# Designing a nanobody against a phage integrase family protein

The site on this phage integrase family protein, from Pseudomonadota, mixes greasy and charged chemistry: its helices carry alanines and leucines beside lysine, arginine and glutamate, with a loop nearby. A binder has to cover the nonpolar surface without burying charges unpaired. All structures and binding effects here are computed, and none has been measured.

Target sequence: MALTDIKIRQARAASKPIKLADSNGLYIEVKPNGSKLWRYRYRIAGKENVFAIGEYPKVSLHAARLARDNARALVRKGTHPAQARRREIAQTVEEAREPLKPSLTNGSTRRRDSGCPATTLRYPA

Starting nanobody: QVQLVESGGGLVQAEGSLRLSCLVSGDVSIDGPMGWYRQAPGKQREFVARIALFLPPSYADSVRGRFTISKDNSKKTLYLQMGSLQPEDTAVYYCRLRSDNSYWGQGTQVTVSS

Backbone model:
Amino acid sequence: MALTDIKIRQARAASKPIKLADSNGLYIEVKPNGSKLWRYRYRIAGKENVFAIGEYPKVSLHAARLARDNARALVRKGTHPAQARRREIAQTVEEAREPLKPSLTNGSTRRRDSGCPATTLRYPA
Amino acid sequence: QVQLVESGGGLVQAEGSLRLSCLVSGDVSIDGPMGWYRQAPGKQREFVARIALFLPPSYADSVRGRFTISKDNSKKTLYLQMGSLQPEDTAVYYCRLRSDNSYWGQGTQVTVSS
Repeated sequence: MALTDIKIRQARAASKPIKLADSNGLYIEVKPNGSKLWRYRYRIAGKENVFAIGEYPKVSLHAARLARDNARALVRKGTHPAQARRREIAQTVEEAREPLKPSLTNGSTRRRDSGCPATTLRYPA
Repeated sequence: QVQLVESGGGLVQAEGSLRLSCLVSGDVSIDGPMGWYRQAPGKQREFVARIALFLPPSYADSVRGRFTISKDNSKKTLYLQMGSLQPEDTAVYYCRLRSDNSYWGQGTQVTVSS
């Protein structure tokens, strides 16, 4: 049962959060305060985990599905999506702090970032 | 073997538009950030746009508002929609996938005439 924007916009929770499933582990959690949060449920080594993708509507249905697909690919390799997201934040900060400089055509590769930066991700669509 | 093959380049008049494609082939999922880079004659390769796994897309200041990066996971294809093209956008455009390794395409030429 695939979600639609109409179904998401109309969803309301009373006293407890509700979950509306899309596909392949993606769902949206609708909280009583009106927040609508994209989640991706997955397993690594037999343990169930939940990855927080972001909040609707900043993260659109299409963007959430893309993030879910990216997360699934990581999970197939045994990588937790939150870990990869932390690495992305670190890489983005490095690019912003070090604007493009002239370098040799065969330019040296920067040292790779650690795999686990400790930052909160936001993923607008 | 992983291959990135760019297409969609060509000659276009200033203020024109082009759409570049980058097909990822081989036994790999698109599980890392992807991006477009470009190298004009006599210049260093420079960043153009990046689409992350979980962050919003990023653009070089020189192309912000004119270029749009997107990805279709089912087709394993990265796109760059280029609008309002100017002669200074003339370059070879390269696709990049940052997985466990950094993979590059061989490039596609974009030439913008006035």

Numbering runs sequentially along each chain and follows no antibody scheme. At the start, the nanobody's CDR2 sets F54 among target F51, A67, N70, A71, L74, P81 and R85. Binder D31 forms a salt bridge with target K77, while binder R50 and R98 both pair with target E95. Each round mutates the best design so far, called the reference.

## Round 1: P56F and R98S

In the P56F/R98S variant, predicted recognition of the target is greatly improved over the starting design. In CDR2, P56 has no lasting contact, whereas F56 lies against target R122 and Y123. In CDR3, S98 stays beside target Q91 and replaces the salt bridge to E95 with a hydrogen bond. The pose shifts, and binder R96 settles against E95. Added aromatic contact and less crowding of arginines are both plausible causes, and both mutations carry forward.

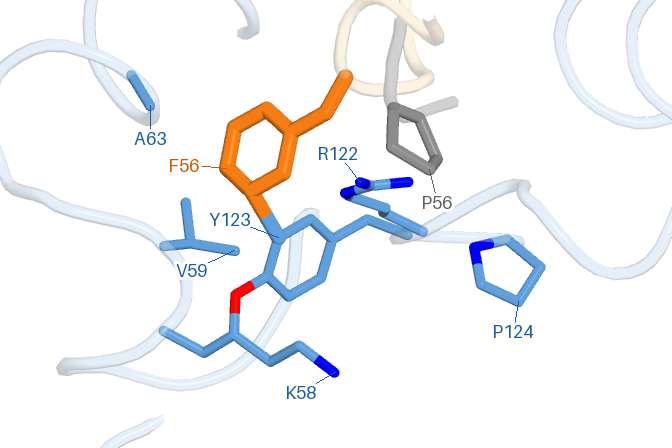
P56F near target R122 and Y123, with the old side chain gray, the new one orange and target residues blue. Each close-up shows one of several predicted models, with close polar atoms joined by dashes; a bond that most other predictions lack is treated as absent in the text.

## Round 2: A52K and R96Y

One would expect the A52K/R96Y variant to bind much more weakly than the reference. K52 in CDR2 makes fuller contact with target E88 than alanine does, but Y96 in CDR3 gives up arginine's salt bridges to target E95 and E98 and finds no replacement. Leaving those acids without this partner may be costly, though the mutations are not separated. Both are dropped.

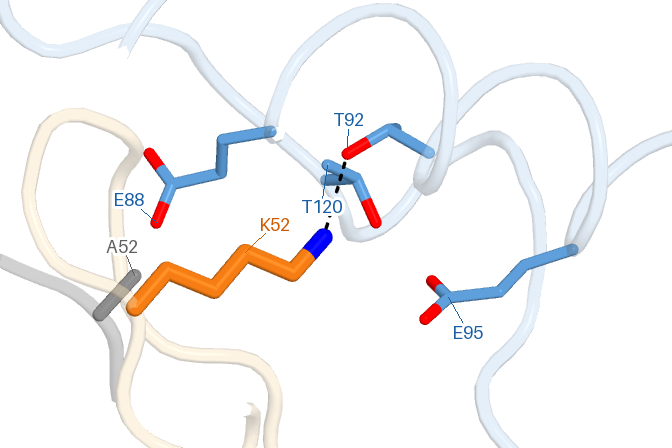
A52K with target E88, T92, E95 and T120.

## Round 3: A52P

Here A52P lowers predicted binding and is discarded. Either residue only grazes target E88, but the pose moves and neighboring binder L53 loses side-chain contact with target N70 and L74. Proline's restricted backbone may reshape CDR2.

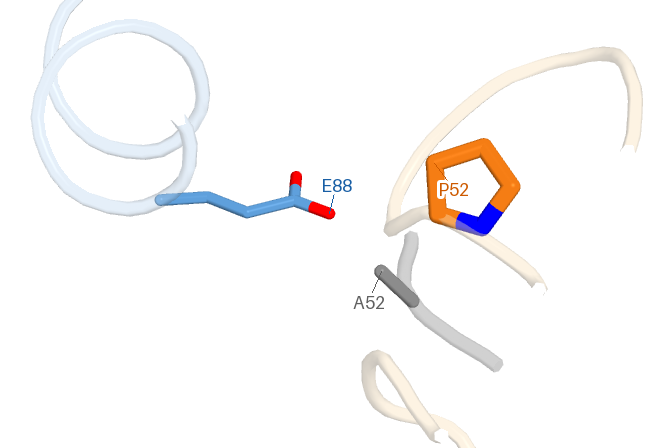
A52P beside target E88.

## Round 4: S99G

As a result of S99G, computed affinity increases. This CDR3 position only brushes target Q91 before and after, so the contacts do not explain the gain. Glycine may let the loop relax into the shifted pose. The variant becomes the reference.

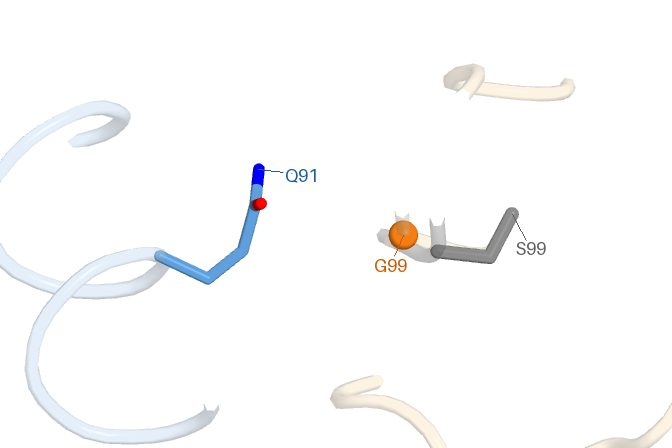
S99G beside target Q91.

## Round 5: N101R

The N101R variant's modelled binding roughly parallels the reference. Neither side chain at this CDR3 position holds a contact with the target, although binder F47 picks up target G115. The reference stays unchanged.

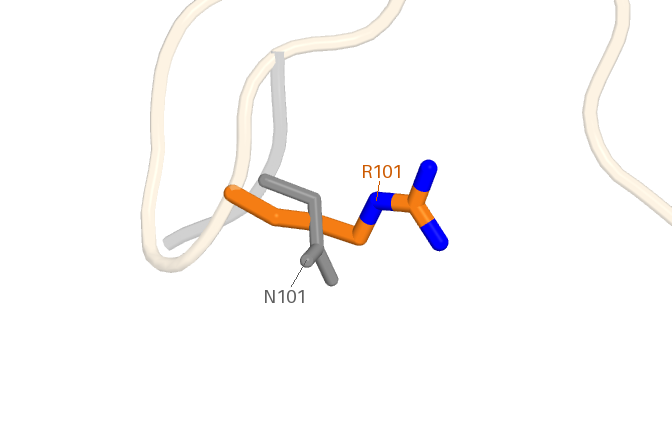
N101R, with no target residue near enough to draw.

## Round 6: D31E

The model suggests that D31E leaves affinity lower than before. The salt bridge from CDR1 to target K77 survives, but the pose shifts, separating binder P33 from target Q91 and binder L53 from target L74. The extra methylene may preserve the charge pair at the expense of nearby packing. D31 stays.

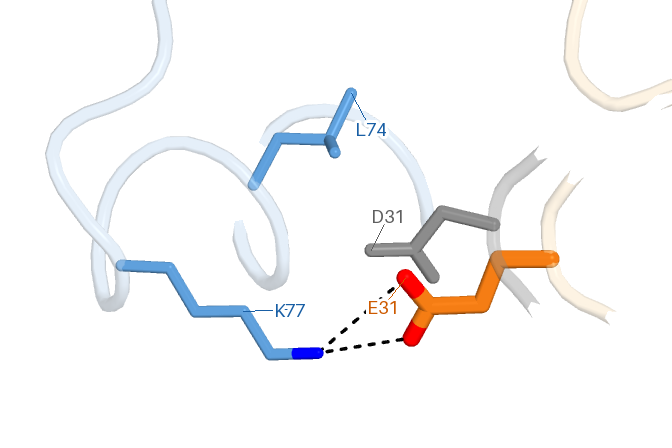
D31E with target L74 and K77.

## Round 7: R50Y

In the R50Y variant, predicted recognition is far poorer than in the reference. R50 in CDR2 rests against target T92 and pairs with E95, a charge pairing that tyrosine cannot supply. The variant cannot be placed reliably on the target, so its contacts are unknown. It is set aside.

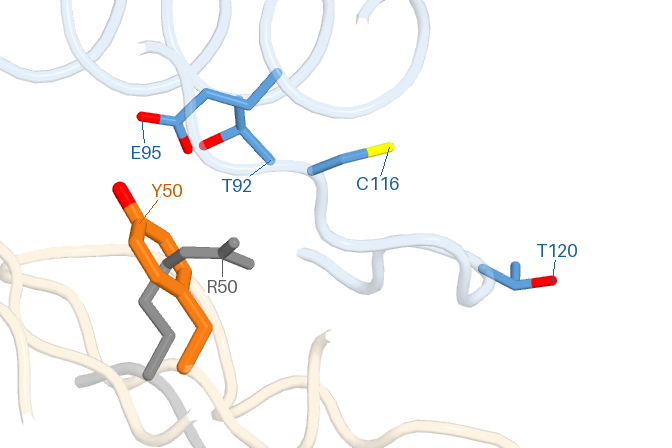
R50Y with target T92, E95, C116 and T120.

## Round 8: S58K and N101R

One would expect the S58K/N101R variant to bind more tightly than the reference. In CDR2, S58 skims target T120 and K58 skims C116 and P117, while R101 still makes no steady contact. In the new pose, binder P33 and L55 reach target T92, and binder R50 loses its bridge to E95. Since N101R alone is about neutral, S58K probably drives the gain, perhaps by reseating the binder. Both carry forward.

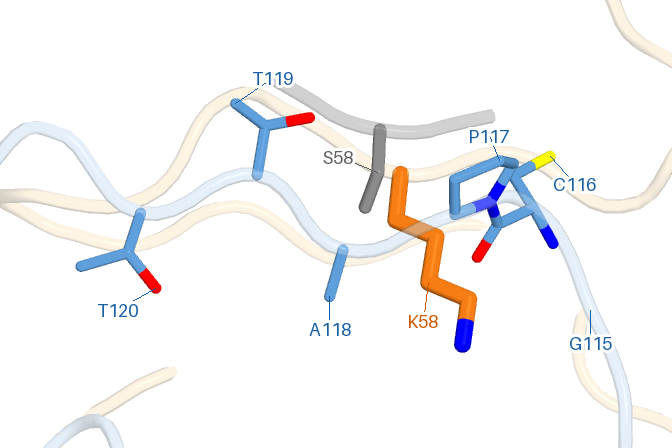
S58K along the target stretch from G115 to T120.

## Round 9: R50L

Here R50L sharply lowers predicted binding and is rejected. R50 now has only slight contact with target T92, as does leucine in a shifted pose, so direct contacts do not explain the drop. Both substitutions at this position remove a positive charge, which may matter near the acidic target helix even without a salt bridge.

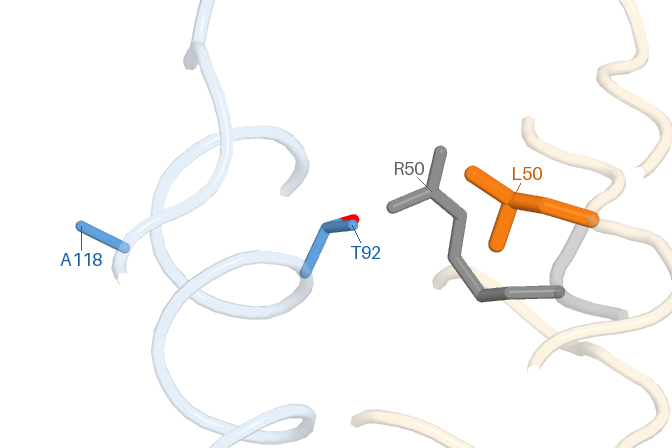
R50L near target T92 and A118.

## Round 10: S29D and G99T

As a result of S29D and G99T, computed affinity decreases steeply. D29 in CDR1 turns a glancing contact with target K77 into a salt bridge, and T99 keeps the backbone hydrogen bond that G99 now makes to target Q91. However, binder P33, A52 and L53 lose target T92, E88 and L74, respectively. A cost from threonine would fit glycine's advantage over serine, but either mutation could be responsible. Neither is kept.

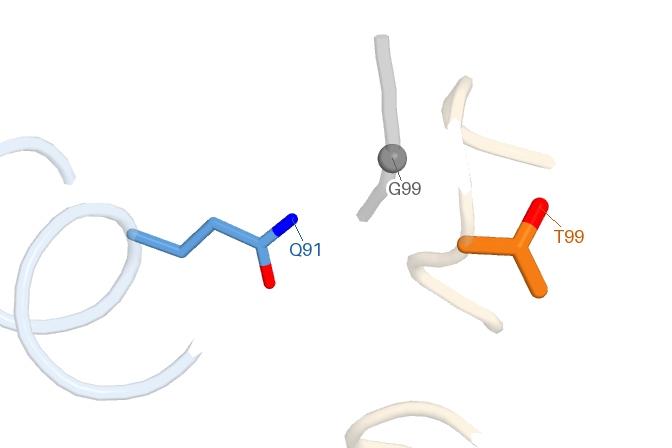
G99T beside target Q91.

## Round 11: D31W and K58T

The D31W/K58T variant's modelled binding underperforms the reference by a wide margin. W31 trades the salt bridge with target K77 for packing against A73, L74 and K77. T58 slips from target C116 and P117 to a light touch on T120. Binder R50 regains target E95, but binder P33 and L55 both leave T92. Either lost charge could matter, and the pair is dropped.

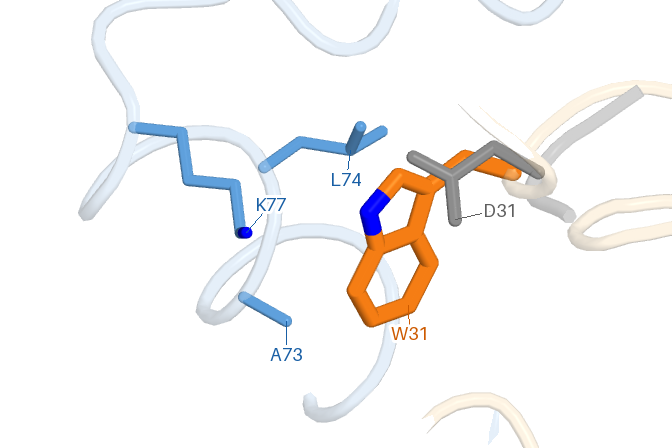
D31W with target A73, L74 and K77.

## Round 12: F54Y and K58N

The model suggests that F54Y with K58N leaves affinity far lower than before. No dependable pose emerges. F54 occupies a largely nonpolar pocket where tyrosine's hydroxyl might lack room or a partner, while N58 removes the lysine near target C116 and P117. The effects cannot be separated, and the reference stands.

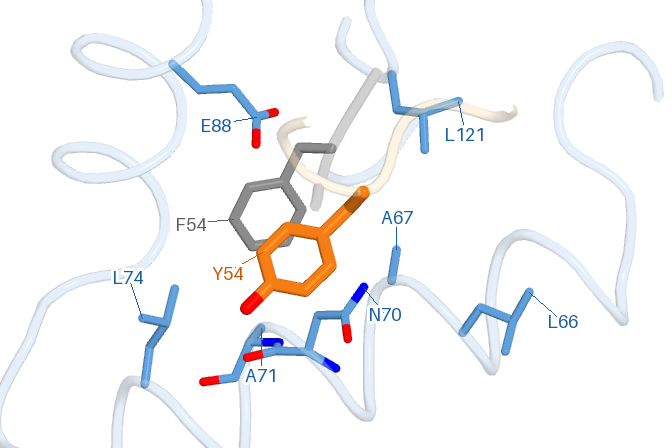
F54Y, laid onto the earlier design's pose, among target A67, N70, A71 and L74.

## Round 13: Y103D

In the Y103D variant, predicted recognition is much poorer than in the reference. Neither residue at the end of CDR3 touches the target steadily, yet the pose shifts and binder A52 and L53 lose target E88 and L74, respectively. The cause is probably indirect: tyrosine may support the loop, or the added negative charge may be unwelcome. Y103 stays.

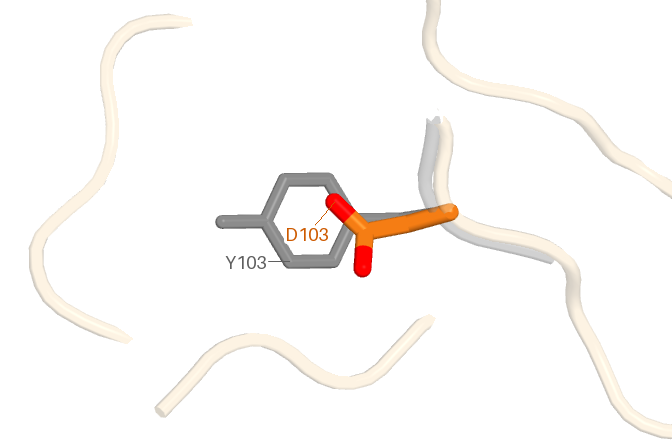
Y103D, with the old binder laid onto the new pose and no target residue near enough to draw.

## Round 14: K58L

One would expect the K58L variant to bind far more weakly than the reference. Leucine exchanges lysine's faint contacts for packing against target L121. Binder R50 recovers its polar bonds to target T92 and E95, while binder P33 loses T92. Every design with an uncharged residue at 58 trails this reference, suggesting that lysine's charge or reach matters, though its contacts do not show how. K58 stays.

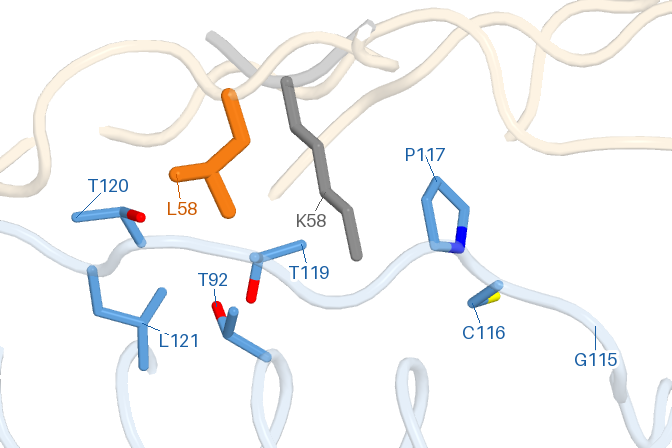
K58L near target C116, P117, T120 and L121.

## Round 15: F54L

Here F54L lowers predicted binding and is not retained. Leucine keeps the backbone hydrogen bond to target E88 and gains P81 and A84, but no longer reaches target F51 or A67. Binder D31 also loses its bridge to target K77. The smaller side chain probably fills the pocket less well than a phenyl ring.

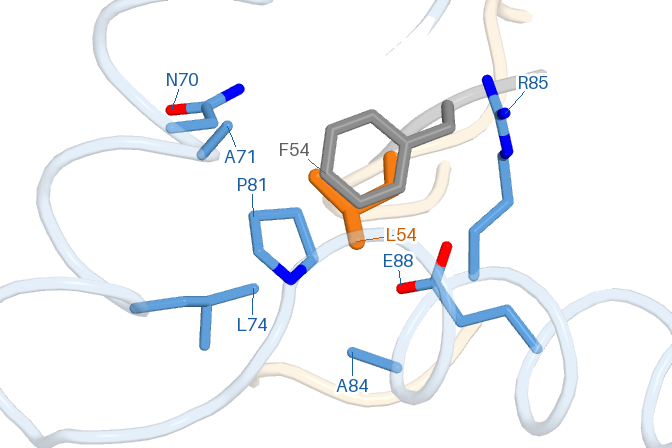
F54L among target N70, A71, L74, P81, A84, R85 and E88.

## Round 16: L53F and F56W

As a result of L53F and F56W, computed affinity falls substantially. F53 still touches target N70 and L74, but its backbone hydrogen bond to N70 gives way to one with R122. Where F56 rests on target L121, W56 contacts T120 and R122 and hydrogen-bonds to the loop backbone. Meanwhile binder F54 loses target A67, N70 and A71. The larger side chains may pull it partly out of its pocket. Both are discarded.

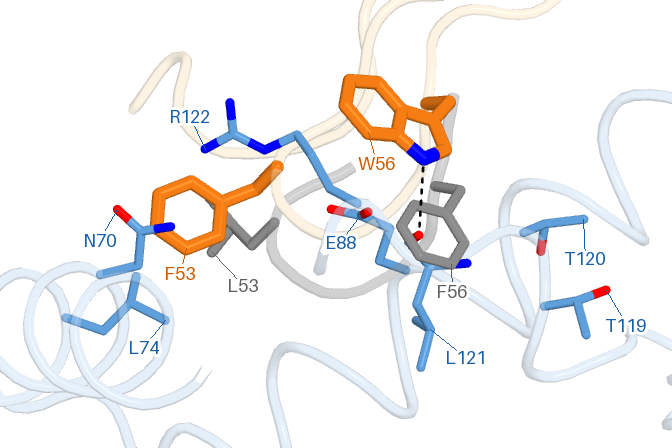
L53F and F56W with target N70, L74, E88 and T119 to R122.

## Round 17: P33K and L55I

The P33K/L55I variant's modelled binding falls well short of the reference. K33 in CDR1 keeps target Q91 and T92 and gains a salt bridge to E95, but loses proline's contact with E88. I55 in CDR2 touches target E88 and I89, giving up T92, T120 and the backbone hydrogen bond to E88. Lost proline rigidity or isoleucine's branching near the backbone could outweigh the new charge pair. Neither is kept.

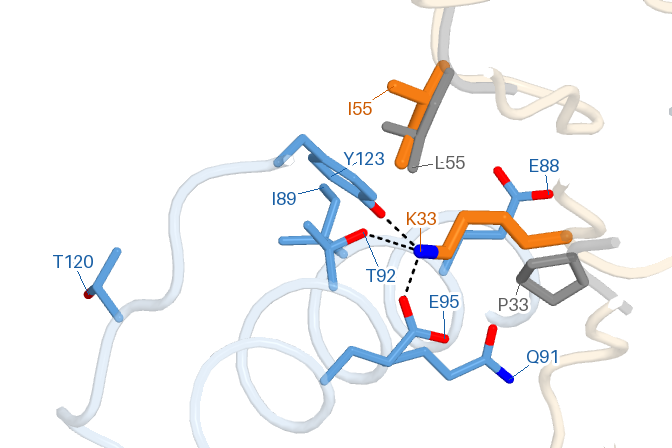
P33K and L55I with target E88, I89, Q91, T92, E95 and T120.

## The resulting design

The best design is the round 8 variant, carrying P56F, S58K, R98S, S99G and N101R. It is predicted to bind far better than the starting nanobody, with a confidently modelled interface.

Final sequence: QVQLVESGGGLVQAEGSLRLSCLVSGDVSIDGPMGWYRQAPGKQREFVARIALFLFPKYADSVRGRFTISKDNSKKTLYLQMGSLQPEDTAVYYCRLSGDRSYWGQGTQVTVSS

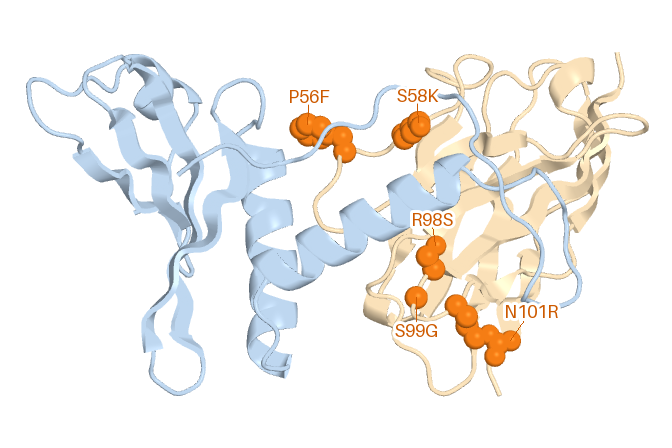
The final complex, with the target pale blue, the binder pale orange and side chains that differ from the start as orange spheres.

## What this target wants from a binder

The predictions favor a hydrophobic CDR2, with phenylalanine at 54 filling the pocket around target F51, A67, A71 and L74. Binder L53, L55 and F56 flank it, and the backbone of 53 to 55 hydrogen-bonds to target E88. Binder P33 covers target E88, Q91 and T92, and framework Q39, Q44 and R45 meet the target loop from L100 to P102.

Around this core, the predictions favor a short acid at 31 for target K77, arginine at 96 for target E95 and E98, serine at 98 for E95, and glycine at 99 beside target Q91. Binder R50, K58 and Y103 are worth keeping despite sparse contacts, while position 101 accepts asparagine or arginine.

They disfavor proline at 52, leucine at 54, uncharged residues at 50 or 58, and enlarging 53 and 56 together. Extra salt bridges deserve caution: several variants gain one, lose packing at target L74, E88 or T92, and are predicted to bind more weakly.